# Fitting a nanobody to a HEPN domain

A protein surface that mixes hydrocarbon with charge poses a double problem: a binder has to cover the nonpolar groups without stripping water from charges it cannot pair. This site on a HEPN domain-containing protein was such a surface, with aliphatic side chains lying among acids and bases on helices and loops.

Target sequence: MKHEPESEARRWLLQAKHDLDDANFSSEGERFNLACFLSQQAAEKALKAYLMANKKEPWGHSVAELCEMASLKDSDFRNIKKRAATLDIYYIPTRYPNGLPGGIPSEAYLKEDAQRALSICNEVIDLVEKKIGIVKI

Starting nanobody: EVQLVESGGGLVQAGGSLRLSCVASGIDISDEPLAWYRQPPGNERDWVATILGTRTLYADSVKGRFTVSRDNAKNTLYLQMNSLEPEDTATYYCWDYVNVIWGQGTLVTVSS

Predicted complex (target, then binder):
């Protein structure tokens, strides 16, 4: 029997996995700024999925804050918080401060930045999947 | 118990230079992801620069004029601001990504 919170959590987790796929594709295409940004987005959505599955109302865009909220329920999220919080470097909280929408400097991030971001994002998504238990219908 | 305290703001003429300091307590800044933000009078808080390890990132508006650095021995983050313009007038804040905290801010006024 599915509750609306569990259905919403699954939807968020699917969106997180799509963003991770796009981040991987972007990194393969050497669009490292985009890969980093999408890694932050994917982790944010995965943590929101966890919080919704645990009947908490998630808020904000900060992976650090969402991780802290998750850690109140399960200390495993505290163990990854310091690494996961660095993804917020790739989220620019001020809206379009220096130009076009999505003003991510394409030359600012290196391959190593993208590889690190992808690795951290995978850690977050894997932990969320483990904790919410995906049920196939 | 994590605190960030900014200092070094003041009045400066256009074209001048100023160095801001952010002294941290309750954390070791050597590996901490930190940033500078600024809030112009009557406006929203804008990103300025970020440091993670040896990586530094800058907003386009300050690139080439501002330099972020840290002194691990003094547990202090710096923002060196050169070629200041009236548009750089703002309250400057230090930000810790991990602990999700701001400093109190330091006011920089650039007069023409």
């Amino acid at each position: 029997m599915k509750h609306e919170p569990e259905s919403e959590a699954r939807r968020w987790l699917l969106q997180a996995k799509h963003d991770l796929d796009d981040a991987n594709f972007s990194s393969e295409g050497e669009r490292f700024n985009l890969a980093c940004f999408l890694s932050q987005q994917a982790a944010e959505k995965a943590l929101k999925a966890y919080l919704m599955a645990n009947k908490k109302e998630p808020w904000g865009h900060s992976v650090a804050e969402l991780c802290e909220m998750a850690s109140l329920k399960d200390s495993d999220f505290r163990n990854i918080k310091k690494r996961a919080a660095t993804l917020d470097i790739y989220y620019i909280p001020t809206r379009y401060p220096n130009g076009l929408p999505g003003g991510i400097p394409s030359e600012a991030y290196l391959k190593e930045d993208a590889q690190r971001a992808l690795s951290i994002c995978n850690e977050v998504i894997d932990l969320v999947e483990k904790k919410i238990g995906i049920v196939k219908i | 118990e994590v605190q960030l305290v900014e200092s070094g703001g003041g009045l400066v003429q256009a074209g001048g230079s100023l160095r801001l300091s952010c002294v941290a307590s309750g954390i070791d800044i050597s590996d901490e992801p930190l940033a500078w933000y600024r809030q112009p009078p009557g406006n929203e808080r804008d990103w300025v620069a970020t440091i993670l390890g040896t990586r530094t990132l800058y907003a386009d508006s300050v690139k080439g004029r501002f330099t972020v650095s840290r002194d691990n021995a003094k547990n202090t983050l710096y923002l060196q601001m050169n070629s200041l313009e009236p548009e750089d007038t703002a309250t400057y804040y230090c930000w810790d990504y991990v602990n999700v905290i701001w400093g109190q801010g330091t006011l920089v006024t650039v007069s023409s």

All structures and binding outcomes here were computed, and none came from an assay. Residues are numbered sequentially along each chain, without an antibody numbering scheme. Each step was made on the current lead, the best design to that point, and judged against it.

## Step 1: Y97M

The Y97M variant was predicted to be a far worse binder than the starting design. In the binder's CDR3 loop, Tyr97 had rested against the target's Asp88 and Ile89, whereas the methionine variant could not be placed reliably. A flexible thioether may have been a poor replacement for the broad, rigid ring.

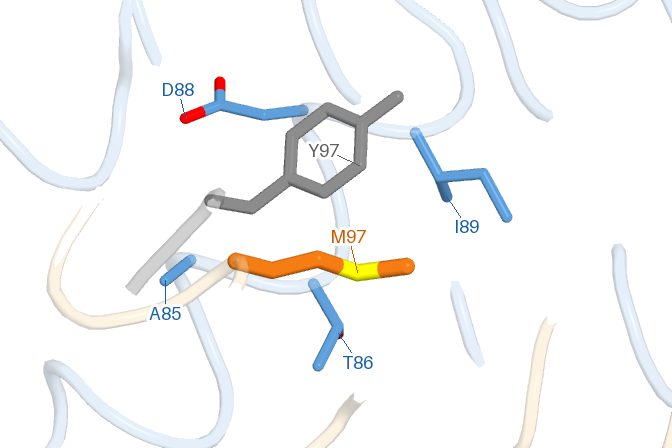
Y97M with target Ala85, Thr86, Asp88 and Ile89; close-ups show the old side chain in gray, the new in orange and target residues in blue. Each close-up shows one of several predicted models, with close polar atoms joined by dashes; a bond that most other predictions lack is treated as absent in the text.

## Step 2: E32V and Y97K

According to the model, E32V with Y97K likely diminished binding greatly. Glu32 in CDR1 had only grazed target Lys82, while Tyr97 had covered target Asp88 and Ile89. No dependable complex emerged. Trading the ring for a charge was a plausible cause, although neither substitution was tested alone.

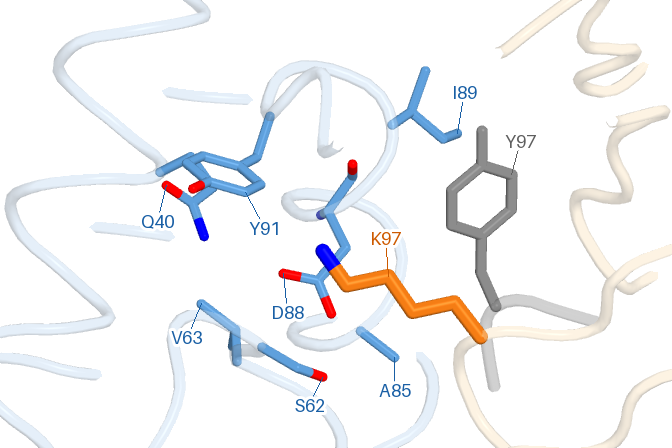
Y97K, laid onto the earlier design's pose, with target Gln40, Ser62, Val63, Ala85, Asp88, Ile89 and Tyr91.

## Step 3: E32G

Once E32G was introduced, the nanobody became a tighter binder in the prediction, and the variant became the current lead. Glycine, like glutamate, only brushed target Lys82, so this contact did not explain the gain. Glycine's backbone freedom may have let CDR1 settle more comfortably.

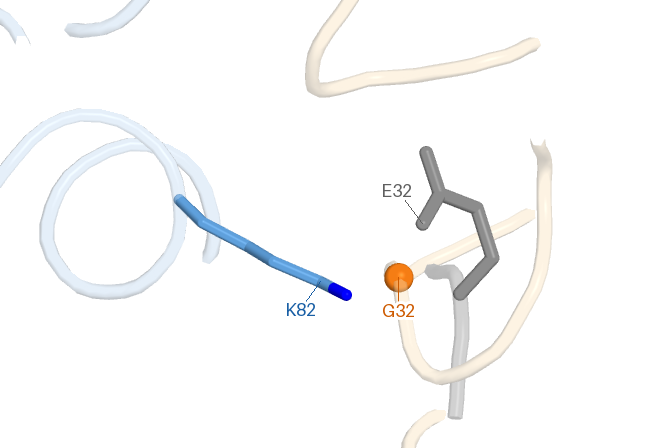
E32G with target Lys82.

## Step 4: V100K

With V100K applied, predicted binding was sharply reduced. Val100 in CDR3 had leaned against target Glu65. Lysine could in principle pair with that acid, yet the binder's position became uncertain. Perhaps the long, charged chain could not be accommodated where a compact one had fitted.

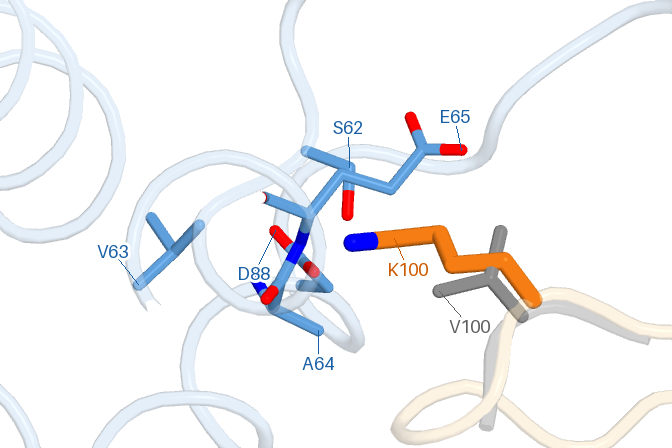
V100K, laid onto the earlier design's pose, with target Ser62, Val63, Ala64, Glu65 and Asp88.

## Step 5: P33L

The P33L variant was expected to bind far worse. Pro33 in CDR1 lay against the target helix bearing Thr86 and Ile89, and leucine gave no trustworthy arrangement. Both residues are nonpolar, which suggested that proline's compact shape or its restraint of the backbone mattered.

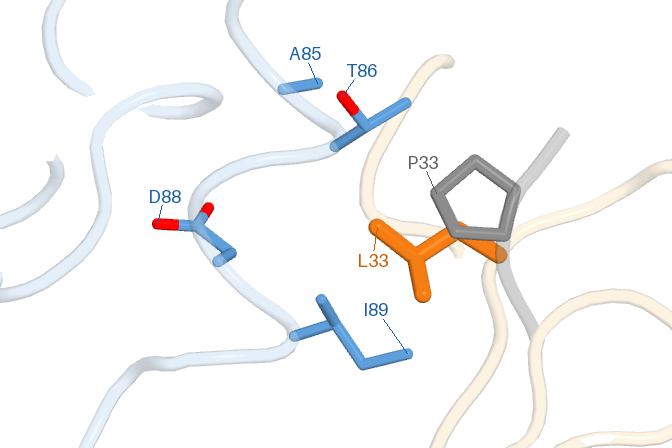
P33L with target Ala85, Thr86, Asp88 and Ile89.

## Step 6: L52H

The L52H variant was modelled as a worse binder than the current lead. Histidine kept this CDR2 position's contacts with target Thr86 and Ile89, but the binder's Thr50 lost its own contact with Ile89. The polar ring probably suited that aliphatic surface less well and may have disturbed neighboring packing.

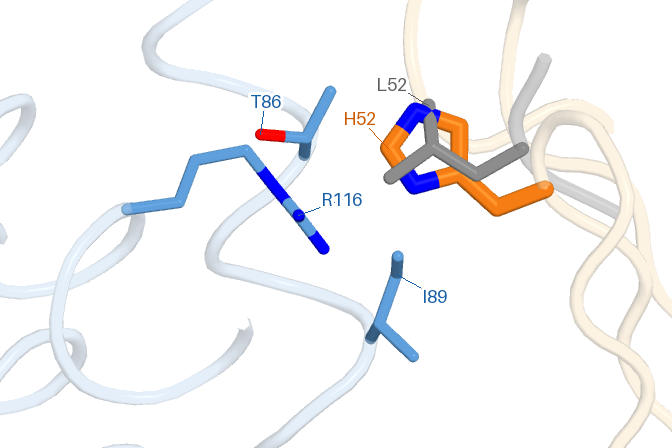
L52H with target Thr86, Ile89 and Arg116.

## Step 7: Y97N

By the model's account, Y97N likely diminished binding severely. Tyrosine's contacts with target Asp88 and Ile89 gave way to an ill-defined complex. Asparagine can form hydrogen bonds but offers little nonpolar surface, so polarity alone apparently could not replace the ring.

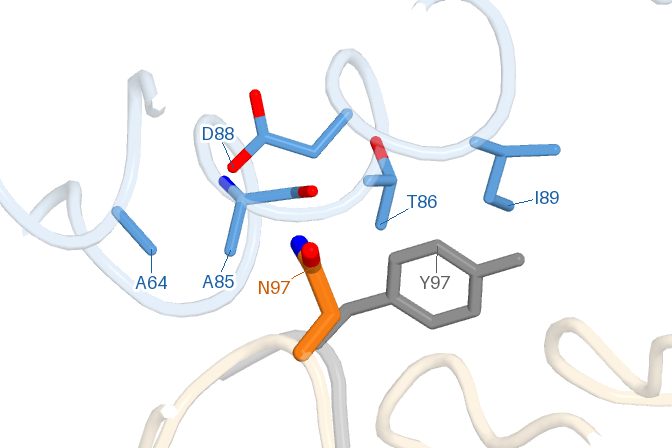
Y97N, laid onto the earlier design's pose, with target Ala64, Ala85, Thr86, Asp88 and Ile89.

## Step 8: S30K

Once S30K was introduced, the computed binding became weaker. Ser30 in CDR1 had made a backbone hydrogen bond to target Lys82, which Lys30 scarcely reached. Although lysine has the same backbone groups, repulsion between the positive charges or a shift in the loop could have cost the bond.

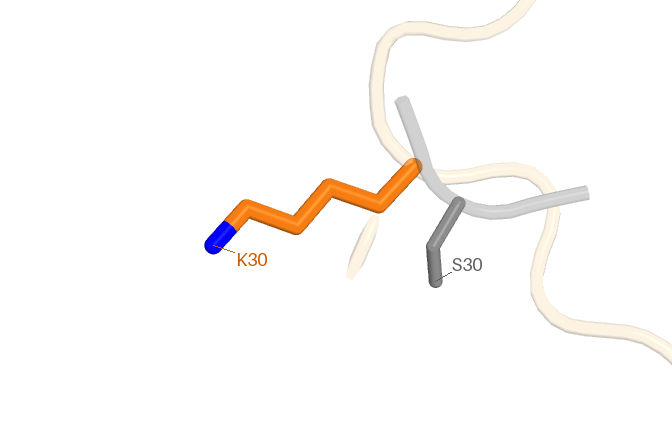
S30K, with no target residue near enough to be drawn.

## Step 9: G32V and R55S

With G32V and R55S applied, modelled binding was greatly reduced. Arg55 in CDR2 had hydrogen-bonded to the backbone of target Ala108, lain against Leu110 and formed a salt bridge with Asp113, while Gly32 had skimmed target Lys82. The variant could not be positioned with confidence. Serine lacks arginine's reach and charge, but valine may also have constrained CDR1.

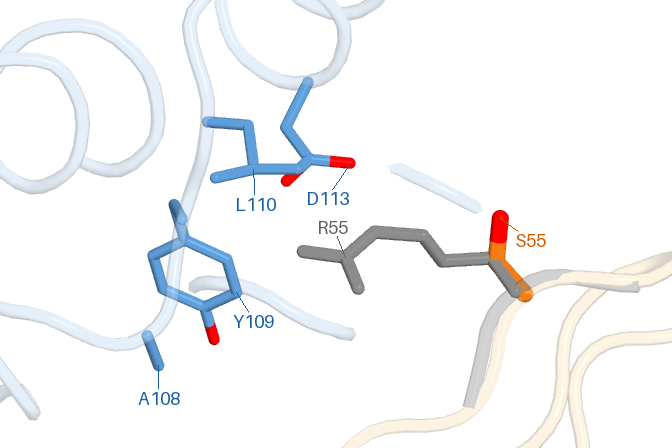
R55S, laid onto the earlier design's pose, with target Ala108, Tyr109, Leu110 and Asp113.

## Step 10: S30E and T50F

The variant carrying S30E and T50F was predicted to bind far worse. Ser30 had bonded through its backbone to target Lys82, and Thr50 in CDR2 had met target Ile89. Acid near lysine and phenyl near isoleucine both looked complementary, yet no reliable complex resulted. Crowding by the ring was possible, but the two effects could not be separated.

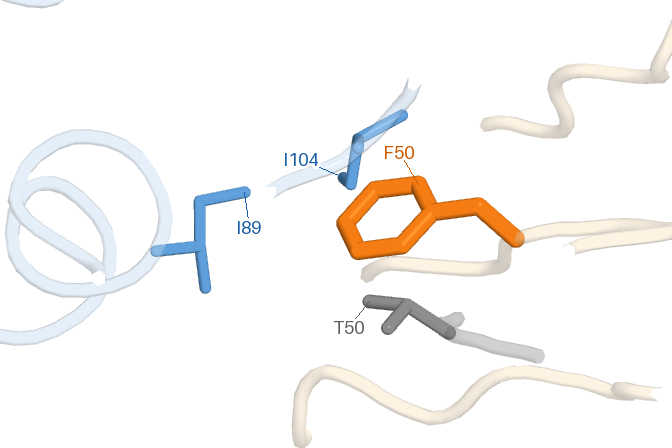
T50F with target Ile89 and Ile104.

## Step 11: L52G and Y97P

Carrying L52G and Y97P, the nanobody was computed to be a far worse binder than the current lead. Leu52 had covered target Thr86 and Ile89, and Tyr97 target Asp88 and Ile89. The variant's placement was unresolved. Both substitutions removed surface that had faced Ile89, and proline may also have bent CDR3.

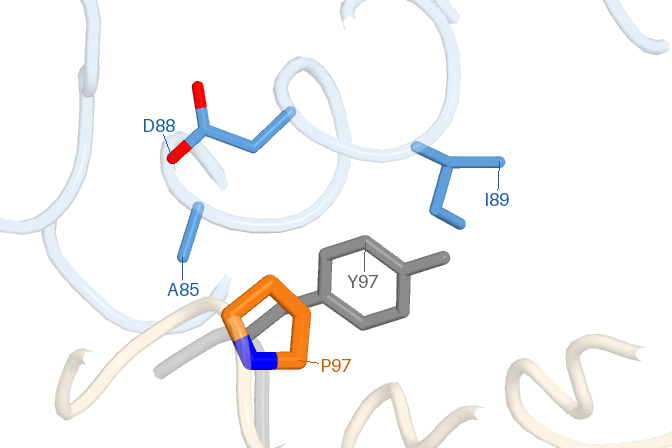
Y97P, laid onto the earlier design's pose, with target Ala85, Asp88 and Ile89.

## Step 12: D31Y and G32E

The model indicated that D31Y with G32E likely diminished binding greatly. Both CDR1 positions had made only glancing contact with target Lys82, and the variant had no dependable placement, so contacts explained little. Restoring Glu32 undid the earlier gain, but the starting design had formed an interface with it, which suggested a further cost from Tyr31.

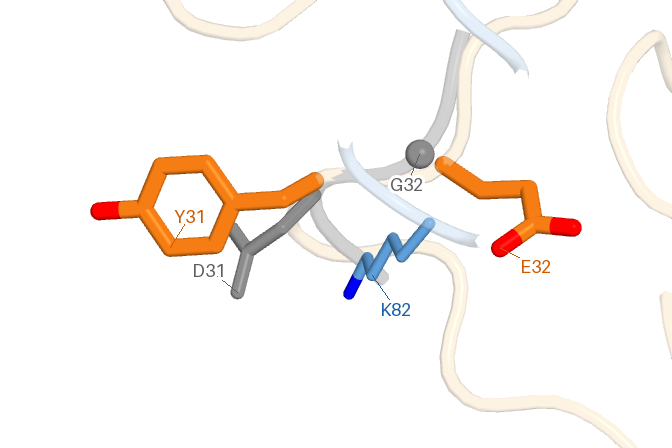
D31Y and G32E, laid onto the earlier design's pose, with target Lys82.

## Step 13: V100T

Once V100T was introduced, predicted binding became tighter, and the substitution joined E32G in the current lead. Threonine sat against target Glu65 as valine had. It kept the branched shape while exchanging a methyl for a hydroxyl, plausibly a better neighbor for a carboxylate, although no new hydrogen bond was seen.

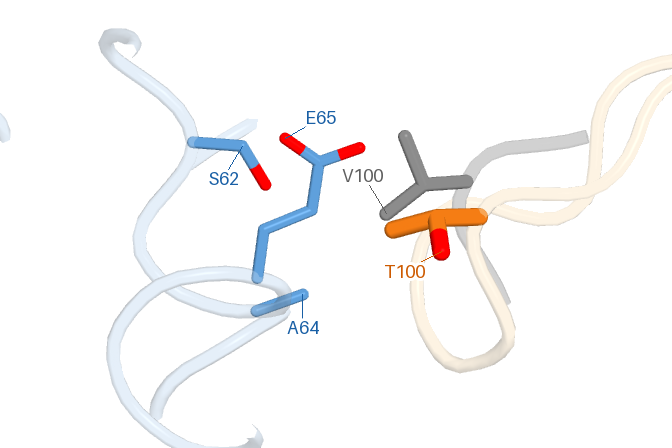
V100T with target Ser62, Ala64 and Glu65.

## Step 14: L52F

With L52F applied, modelled binding was roughly maintained, and the current lead kept leucine. Leu52 had contacted target Thr86 and Ile89, and phenylalanine retained only Ile89. Set beside the histidine result, this suggested that nonpolar character mattered more here than exact shape.

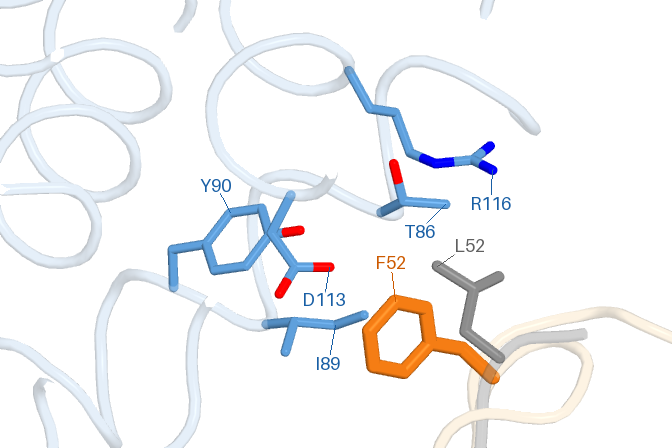
L52F with target Thr86, Ile89, Tyr90, Asp113 and Arg116.

## Step 15: Y97W and T100N

The variant with Y97W and T100N was expected to bind far worse. Tyr97 had met target Asp88 and Ile89, and Thr100 target Glu65, but the altered CDR3 yielded no convincing complex. Tryptophan may have been too large, or asparagine may have lacked the necessary shape. Either could have been responsible.

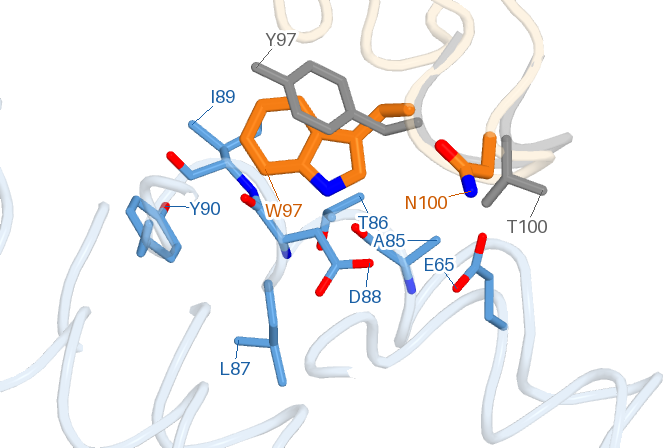
Y97W and T100N, laid onto the earlier design's pose, with target Glu65, Ala85, Thr86, Leu87, Asp88, Ile89 and Tyr90.

## Step 16: Y97M

Made now alongside Gly32 and Thr100, Y97M gave a far worse predicted binder than the current lead. Removing the ring from target Asp88 and Ile89 again left the binder's position in doubt. The gains elsewhere apparently had not relaxed the need for tyrosine.

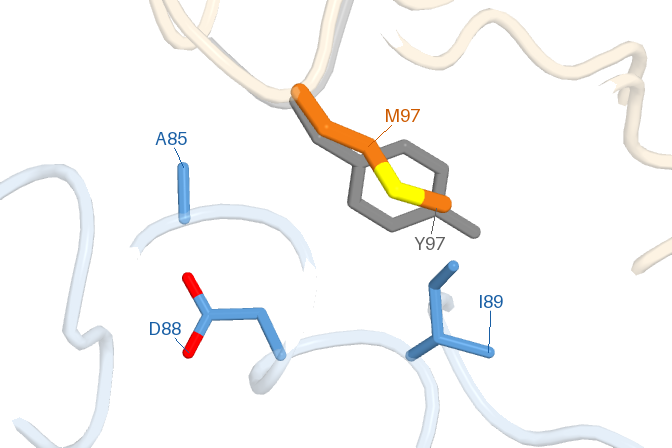
Y97M with target Ala85, Asp88 and Ile89.

## Step 17: L52R

In the model, L52R likely diminished binding drastically. Leucine had lain over target Thr86 and Ile89, and with arginine no credible arrangement was found. The cost of burying a charge against hydrocarbon would fit the trend here: phenylalanine was tolerated, polar histidine less so and arginine least.

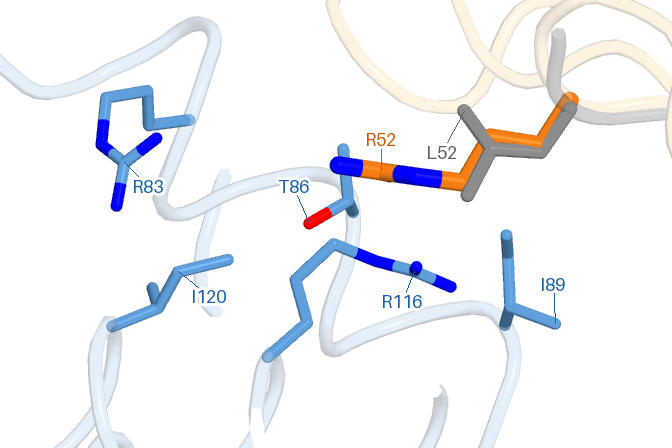
L52R, laid onto the earlier design's pose, with target Arg83, Thr86, Ile89, Arg116 and Ile120.

## Step 18: T50I and L57F

Once T50I and L57F were introduced into CDR2, the nanobody became a tighter binder by prediction, and both were kept. Ile50 preserved threonine's contact with target Ile89 and also reached Ile104. Leu57 had only skirted target Ile89, Ile104 and Ala108, whereas Phe57 pressed against the latter two. Fuller coverage of nonpolar surface probably helped, though neither substitution could be credited alone.

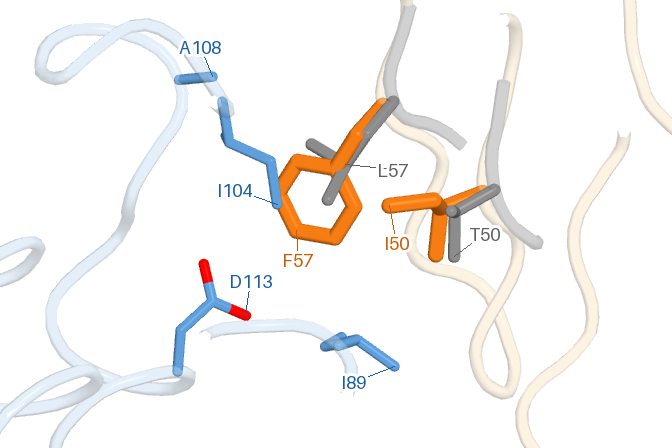
T50I and L57F with target Ile89, Ile104, Ala108 and Asp113.

## The design with E32G, T50I, L57F and V100T

The best design overall carried these four substitutions. It was predicted to bind far better than the starting nanobody, and its interface was modelled with confidence.

Final sequence: EVQLVESGGGLVQAGGSLRLSCVASGIDISDGPLAWYRQPPGNERDWVAIILGTRTFYADSVKGRFTVSRDNAKNTLYLQMNSLEPEDTATYYCWDYVNTIWGQGTLVTVSS

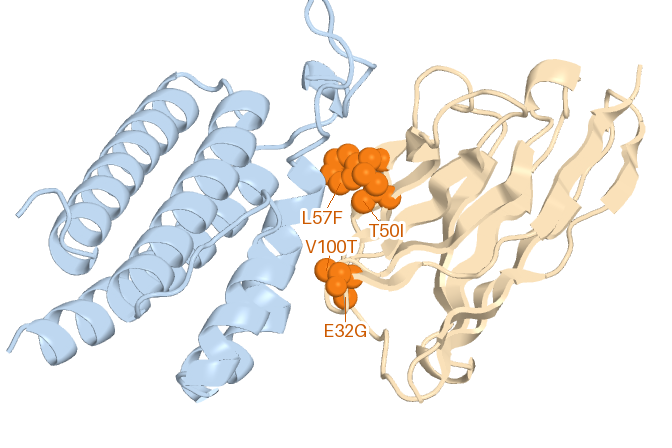
The whole final complex, with the target in pale blue, the binder in pale orange and side chains that differ from the start as orange spheres.

## What the target asked of a binder

The predictions favored nonpolar cover for target Ile89 and Ile104. The binder's Ile50 spanned both, Leu52 covered target Thr86 and Ile89, and Phe57 met target Ile104 and Ala108. Framework Trp47, never varied, lay against target Ile92, Gly103 and Ile104.

In CDR3, they favored tyrosine at 97, against target Asp88 and Ile89, and a small branched residue at 100, preferably threonine, beside target Glu65. In CDR1, glycine was preferred at 32 and proline at 33. Polar contacts completed the interface: the backbones of binder Ser30 and Val98 bonded to target Lys82 and Lys81 respectively, and binder Arg55 engaged target Asp113 and the Ala108 backbone, although its contribution was never isolated.

The predictions argued against replacing the binder's Tyr97 or Pro33, against polar or charged side chains at 52, and against lysine at 30 or 100, even with an acid nearby in the latter case.